Side-chain swaps in a minibinder against a Nocardia ketosteroid isomerase family protein

Our target is a ketosteroid isomerase family protein from an unclassified Nocardia.

The target sequence, possibly one domain of the protein: MSATPHRERDLEAVRFQRSRGRSFTTLYFAQLTARQSTLELWYAEDAQLTVGDTPYVGTTAIFEQLVRFPQAGYNVNAIDVQSDIASSTLLRATGNLMLDGTPDARPFETSFTLNSSSMIADQTFQGI

The starting binder: MKKELEDFIRDKIKIIKKLIKAIDKIIKNNGNNPEDRKIILKYIIQLILNLADILEVIKEIKKQ

Here is the predicted structure of the unmutated complex.
């Protein structure tokens, strides 16, 4: 019995989820850097964002904290997606951000828990 | 073979149907005030996110 077809399906699934995660984070950071108020609507009603060790609960509180982030460009270097395709998704994005007016990159990490409707139910953000 | 992707699409279609129904209900009851417009926009954002997932399936199928 060859494991090649099973391994190919596993690799295809990983590539699919990574591509999905890349598309999500590309749109997310475009909204964040533009301070688009519609970004508030990506979050589930009772979602939680944790920045460092500080939680913010609810879409309004979350967006108010997001716009308090310093202006920066975000370069996502790696996407890791874990979960069943048909259920909730854990998406981890790591990379570097560059604060406006500085030449140095700073590492960042954010993790999203997406519910079955692809809304953000939970998020952590480190490095900002 | 494509069963997992078909199940994924089917689940997304269910969500999209519920979102469209919710929007229609708001329009029928009273869709003209600012609060209802914000709720409709929220549902439209959810539609876009779930449609983007379906688009990722189409891109995956094209690679095969």
């Amino acid at each position: 019995m060859s494991a090649t077809p099973h391994r190919e399906r596993d690799l295809e699934a990983v590539r699919f989820q990574r591509s999905r995660g890349r598309s999500f984070t590309t749109l997310y950071f475009a909204q964040l850097t533009a301070r688009q108020s519609t970004l508030e609507l990506w979050y589930a009603e009772d979602a939680q964002l944790t920045v460092g060790d500080t939680p913010y609960v609810g879409t309004t509180a979350i967006f108010e904290q997001l716009v308090r982030f310093p202006q920066a460009g975000y370069n996502v270097n790696a996407i890791d997606v874990q979960s069943d395709i048909a259920s909730s998704t854990l998406l981890r994005a790591t990379g570097n951000l560059m604060l406006d007016g500085t030449p140095d990159a700073r590492p960042f990490e954010t993790s999203f828990t997406l519910n079955s409707s692809s809304m953000i139910a939970d998020q952590t953000f480190q490095g900002i | 073979m494509k069963k997992e992707l078909e199940d994924f699409i089917r689940d997304k279609i269910k969500i999209i149907k519920k979102l469209i129904k919710a929007i229609d209900k708001i329009i029928k009851n009273n869709g003209n005030n600012p609060e209802d417009r914000k709720i409709i926009l929220k549902y439209i954002i959810q539609l876009i996110l779930n449609l983007a997932d379906i688009l990722e399936v189409i891109k995956e199928i094209k690679k095969q």

All the structures and binding effects we discuss are predicted by computation, and none has been measured.

Trial 1. We begin with two swaps, D11Y and D53F. Binder Asp11, in the first helix, makes no lasting contact with the target. Asp53, in the second helix, lies against target Arg20, forms a salt bridge with it and hydrogen-bonds to target Ser118. Predicted binding is weaker, so the starting design remains our parent sequence, the best so far, on which the next trial is built. The variant cannot be placed reliably on the target, leaving no new contacts to read. Phenylalanine can supply neither the charge nor the hydrogen bond of aspartate, which is a plausible cause, but we cannot separate its effect from that of Tyr11.

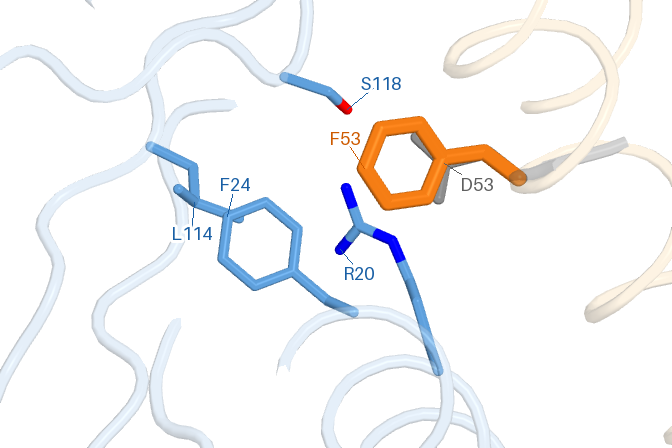
D53F, with the variant laid onto the earlier design's pose, showing the old side chain in gray, the new one in orange, and target Arg20, Phe24, Leu114 and Ser118 in blue. Each close-up shows one of several predicted models, with close polar atoms joined by dashes; some don't hold up in repeat predictions, and the text doesn't count them.

Trial 2. Next comes E56H. Binder Glu56 sits about a turn along the helix from Asp53, where it rests against target Phe16, Ser19 and Arg20 and hydrogen-bonds to Ser19 and Ser23, all on one target helix. The swap is predicted to be damaging, and we keep the parent sequence. No trustworthy pose emerges. Histidine can form hydrogen bonds too, but it puts a rigid, mostly neutral ring in place of a flexible acid, and an acid probably suits the neighborhood of Arg20 better.

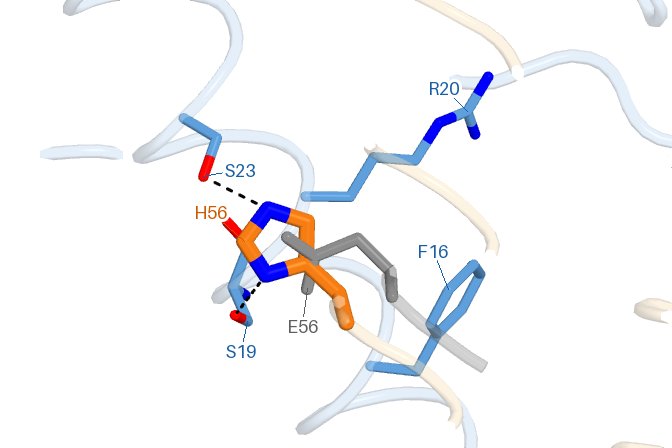
E56H beside target Phe16, Ser19, Arg20 and Ser23.

Trial 3. Now take E60A and I61L, toward the end of the second helix. Binder Glu60 leans on target Phe16 and lies near another negative charge, target Glu12, while binder Ile61 has no regular contact with the target. With this pair, predicted binding is stronger, and both swaps enter the parent sequence. Ala60 only grazes Phe16, and Leu61 still has no steady partner. Since neither adds a contact, the likely gain is relief from repulsion between the two glutamates. Alanine and leucine also both favor helices, so either swap may contribute.

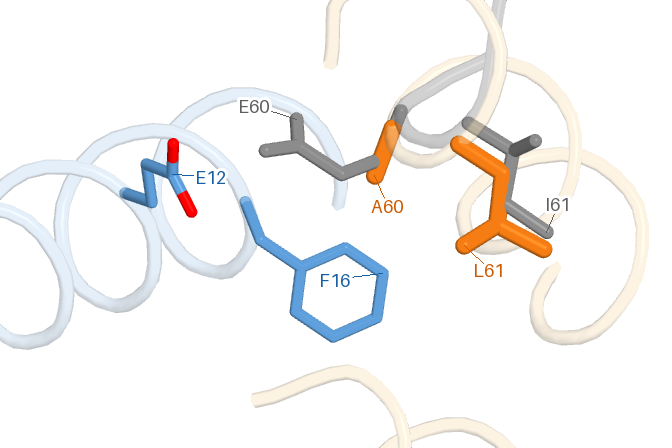
E60A and I61L, with target Glu12 and Phe16.

Trial 4. We try E56H on this updated parent sequence, again replacing the glutamate that hydrogen-bonds to target Ser19 and Ser23 and lies against Phe16 and Arg20. Predicted binding comes out weaker, and Glu56 stays. The variant's position on the target is uncertain. Removing the neighboring acid at binder position 60 has evidently not made histidine an adequate substitute.

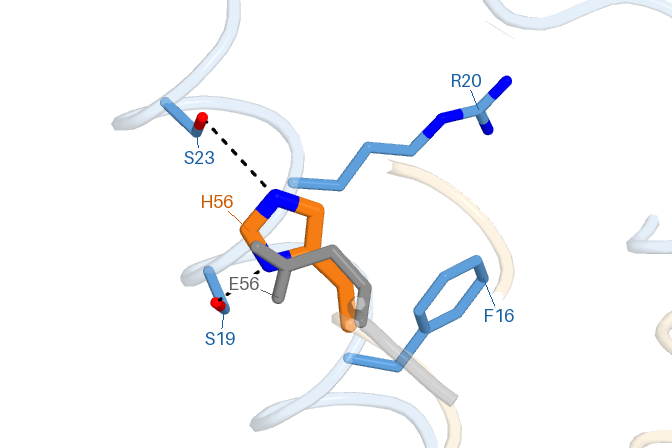
E56H among target residues Phe16, Ser19, Arg20 and Ser23.

Trial 5. Here M1L is paired with E56H. Binder Met1, in the loop that opens the chain, touches target Arg9, Glu12, Ala13, Phe16 and Ile85, and Glu56 has its hydrogen bonds to target Ser19 and Ser23. The combination is predicted to be damaging, so neither swap is kept. There is no dependable pose to inspect. Because E56H alone already weakens predicted binding in this same parent sequence, we learn little about Leu1.

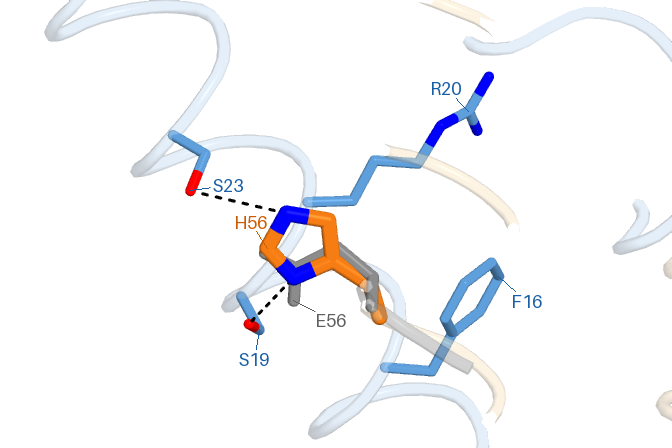
The E56H swap, drawn with target Phe16, Ser19, Arg20 and Ser23.

Trial 6. We move to the first helix for K12R. Binder Lys12 hydrogen-bonds to the backbone of target Ser116 and to Ser118, while sitting close to the positive charge of target Arg20. Arginine gives weaker predicted binding, and the parent sequence keeps its lysine. The modelled complex is too uncertain to show what Arg12 does. The swap preserves the charge, so shape may be the issue: a broad guanidinium group may not fit where lysine's compact amine reaches the serines, and it could crowd Arg20.

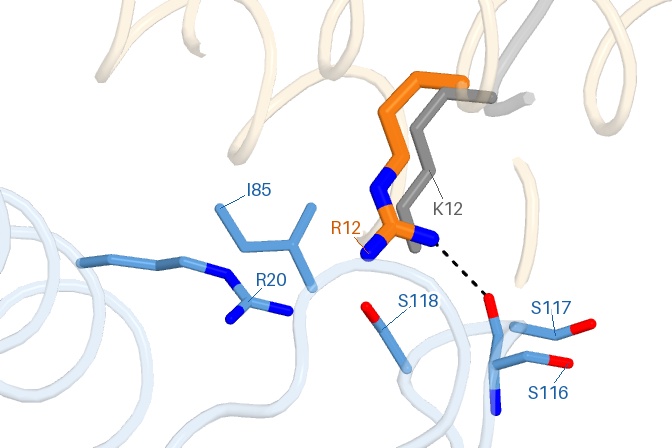
K12R with target Arg20, Ile85, Ser116, Ser117 and Ser118.

Trial 7. This trial combines M1L with Q46I. Binder Met1 spreads across target Arg9, Glu12, Ala13, Phe16 and Ile85, and binder Gln46, in the second helix, lies against Met119 on a target strand. Together the swaps are predicted to be advantageous, and we carry both forward. Leu1 covers a smaller patch, on Glu12 and Ala13, and a salt bridge appears between binder Glu4 and target Arg9. Ile46 keeps the contact with Met119. A nonpolar side chain may suit that methionine better than an amide does, and the shorter leucine may leave Arg9 free to meet Glu4. Neither swap is tested alone, so the credit belongs to the pair.

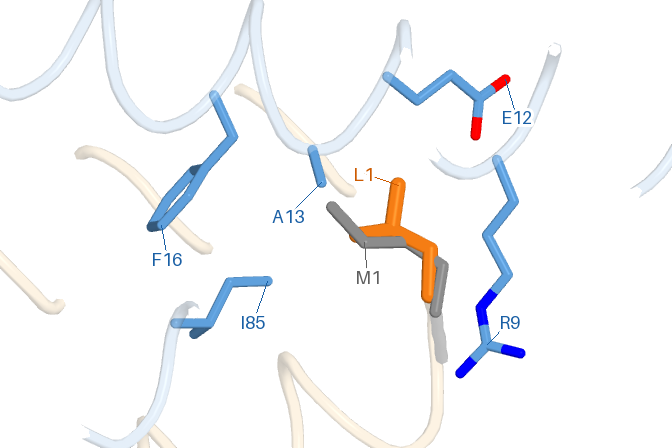
M1L alongside target Arg9, Glu12, Ala13, Phe16 and Ile85.

Trial 8. With D53S, we change only the binder aspartate that forms a salt bridge with target Arg20 and a hydrogen bond with Ser118. Predicted binding is much weaker, and Asp53 is retained. The variant has no reliable placement on the target. Serine is small and polar, whereas the phenylalanine in trial 1 is large and nonpolar, but both lack a negative charge. We can infer that a carboxylate matters here, perhaps also because it offsets the closeness of binder Lys12 to target Arg20.

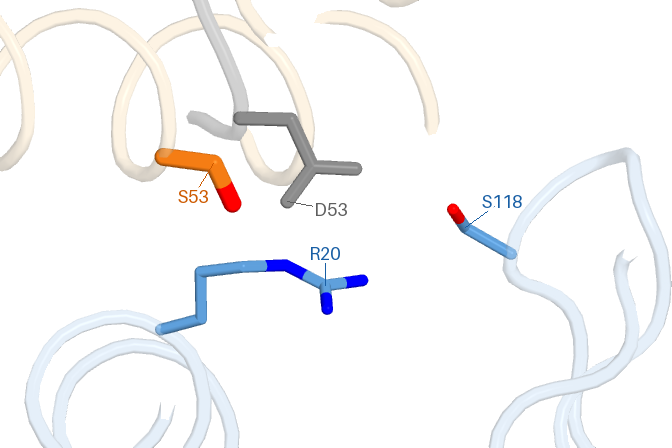
D53S next to target Arg20 and Ser118.

Trial 9. Consider L41K, early in the second helix. The binder's Leu41 rests on target Thr38 and on the target's own Leu41. The swap is predicted to be tolerated, with binding about the same, and the parent sequence is left as it is. Lys41 still lies against the target leucine but no longer against Thr38. The hydrocarbon stem of lysine can probably stand in for leucine at this end of the interface, with the charged tip left in water.

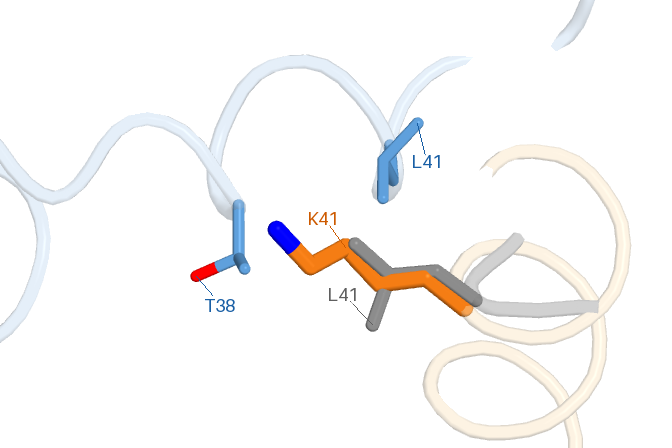
L41K on the binder, with the target's Thr38 and Leu41.

Trial 10. We apply E56H to the parent sequence that now carries Leu1 and Ile46. The outgoing glutamate contacts target Phe16 and Arg20 and hydrogen-bonds to Ser19 and Ser23. This time the swap is predicted to be severely damaging, and it is dropped. Again the pose is unreliable. The changes elsewhere apparently do not make up for losing Glu56, though the contacts do not tell us why the penalty is larger here.

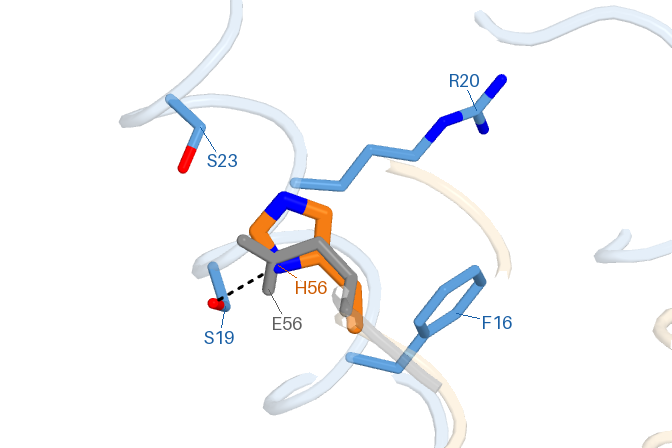
A close view of E56H with target Phe16, Ser19, Arg20 and Ser23.

Trial 11. Near the binder's C-terminus, we make K63R. Lys63 has no persistent contact with the target. Predicted binding becomes stronger, and Arg63 joins the parent sequence. The arginine forms a salt bridge with target Glu12 and lies against target Arg15, while binder Ala60 settles onto Phe16. Arginine's longer reach and broad charged group probably let it engage Glu12 well enough to outweigh the like charge of Arg15. Notice that this is the same substitution as in trial 6, with the opposite result in different surroundings.

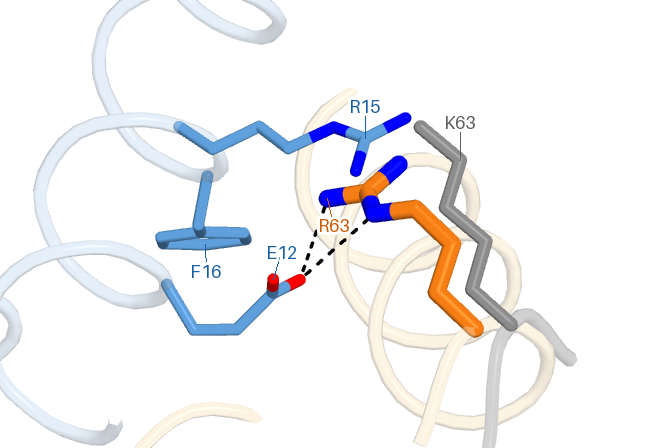
K63R with target Glu12, Arg15 and Phe16.

Trial 12. The swap I15V shortens a side chain in the first helix by one carbon. Binder Ile15 only brushes Ser116 and Ser117 in a target loop. Predicted binding is far weaker with valine, so we keep isoleucine. Val15 still brushes Ser117 but no longer Ser116. So small a change in contacts does not explain so large an effect. Ile15 may help support the binder's own fold, but that is conjecture.

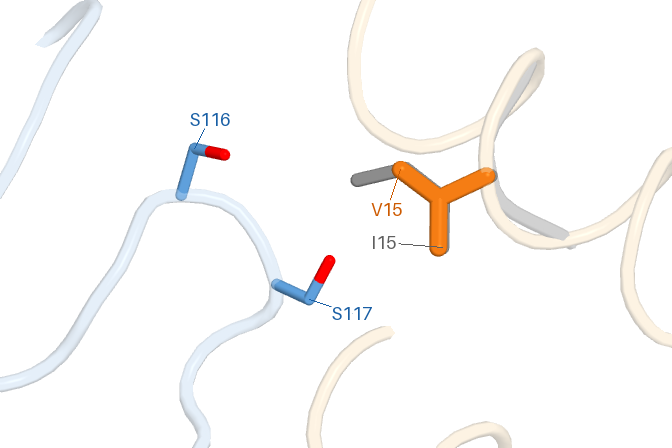
I15V near target Ser116 and Ser117.

Trial 13. Now we make L1K and V57F. Binder Leu1 sits on target Glu12 and Ala13, and binder Val57, in the second helix, sits on target Phe16. The pair is predicted to be damaging, and the parent sequence stands. Lys1 makes only glancing contact with target Arg9 and Asp10. Phe57 remains on Phe16, and binder Glu56 gains packing against Ser23. However, the binder loses the salt bridge from Glu4 to Arg9, a hydrogen bond from Lys59 to Ser19, and the packing of Ala60 on Phe16. The bulky ring may displace its neighbors, or the lysine may be unwelcome near Arg9, and this trial cannot distinguish the two.

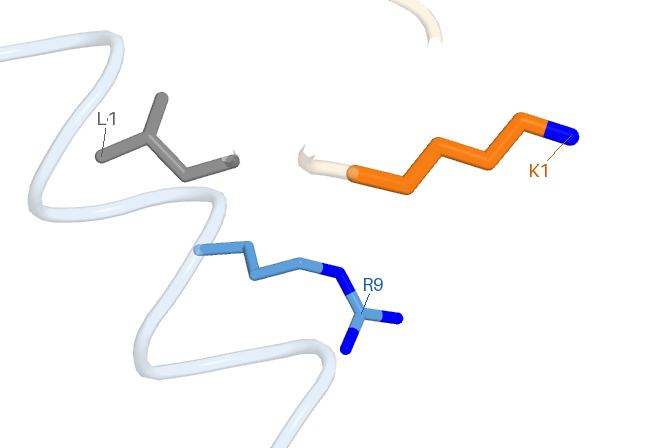
L1K with target Arg9, the old binder laid onto the new pose.

Trial 14. Two swaps in the second helix come together, I45M and R63E. Binder Ile45 nestles against target Leu41 and Trp42, while binder Arg63 pairs with target Glu12 and lies along Arg15. Predicted binding is much weaker, and we take neither swap forward. Met45 touches the same residues as isoleucine, but Glu63 has no steady hold on the target. Reversing the charge near Glu12 is the likelier cause, in keeping with trial 11, although the more flexible methionine could share the blame.

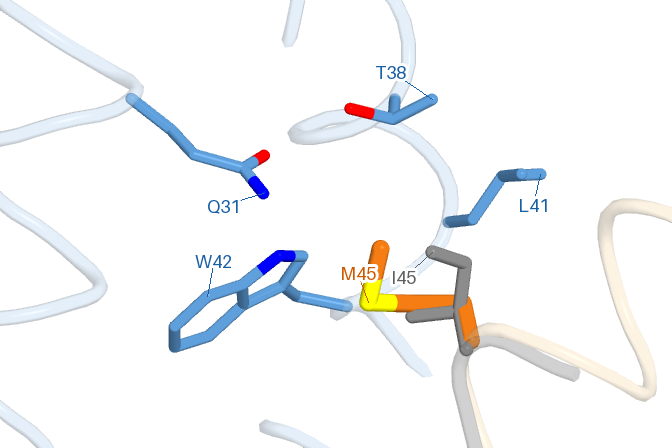
I45M with target Gln31, Thr38, Leu41 and Trp42.

Trial 15. In the middle of the second helix, we try A52M. Binder Ala52 makes no sustained contact with the target. The swap is predicted to be advantageous, and Met52 becomes part of the parent sequence. Its side chain reaches target Ser23 and Leu27. A long, flexible, nonpolar residue probably covers surface that alanine is too short to reach, extending the interface along this target helix.

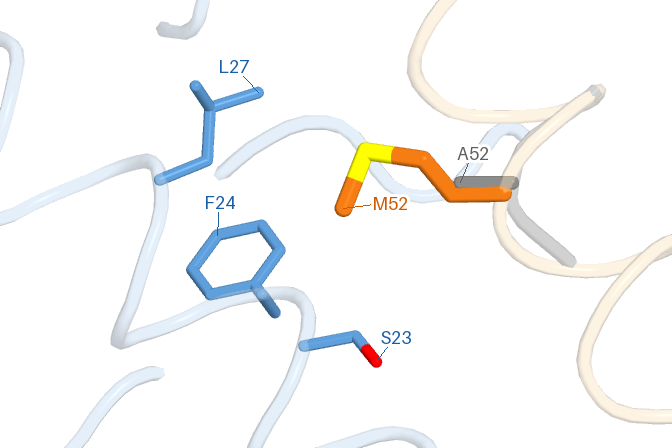
A52M with target Ser23, Phe24 and Leu27.

Trial 16. We test E56H with Met52 and Arg63 in place. Binder Glu56 lies on target Phe16, Ser19 and Arg20, with hydrogen bonds to Ser19 and Ser23. Predicted binding is weaker, so glutamate stays. Here we do have a pose to read: His56 keeps those contacts and hydrogen bonds and also packs against Ser23, but binder Lys59 loses its hydrogen bond to Ser19. Hydrogen bonding from position 56 is therefore apparently not enough. The loss of negative charge near Arg20, or a ring that disturbs its neighbors, would fit every trial with this swap.

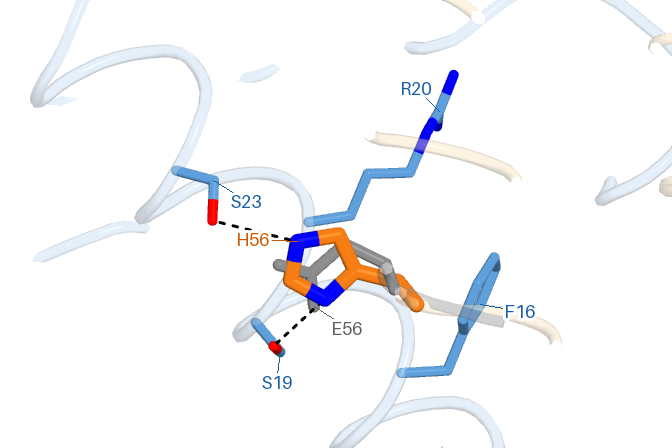
E56H shown against target Phe16, Ser19, Arg20 and Ser23.

The best design overall is the one from trial 15, carrying M1L, Q46I, A52M, E60A, I61L and K63R. Its predicted binding is much stronger than that of the starting design, and its interface is modelled with confidence.

Its sequence: LKKELEDFIRDKIKIIKKLIKAIDKIIKNNGNNPEDRKIILKYIIILILNLMDILEVIKALKRQ

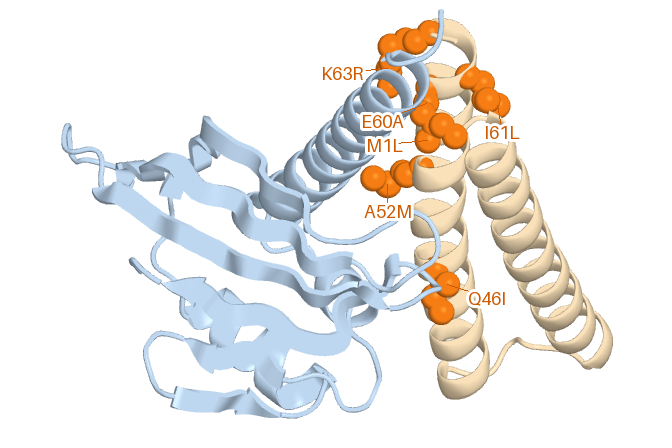
The whole final complex, with the target in pale blue, the binder in pale orange and the side chains that differ from the start as orange spheres.

So what does this target want from a binder? At the center, the predictions favor a precise polar arrangement: binder Asp53 paired with target Arg20 and Ser118, Glu56 bonded to target Ser19 and Ser23, and Lys12 reaching target Ser116 and Ser118. Binder Asn50 and Lys59 add modelled hydrogen bonds to the target's Ser117 backbone and Ser19, though neither is swapped in these trials.

Around that center, the predictions favor nonpolar side chains. Binder Leu5, Phe8, Val57 and Ala60 surround target Phe16. Binder Ile45 and Leu49 meet target Trp42, Ile46 meets Met119, and the long Met52 reaches Leu27. Binder position 41 is more forgiving and accepts leucine or lysine. Where the binder's ends meet the target, complementary charges are favored, with binder Arg63 facing target Glu12 and binder Glu4 facing target Arg9.

The predictions argue against giving up the acid at binder position 53, and against histidine at 56, arginine at 12 and valine at 15. With less certainty, since the evidence comes from paired swaps, they also disfavor acids at 60 or 63 near target Glu12, and lysine at 1 combined with phenylalanine at 57.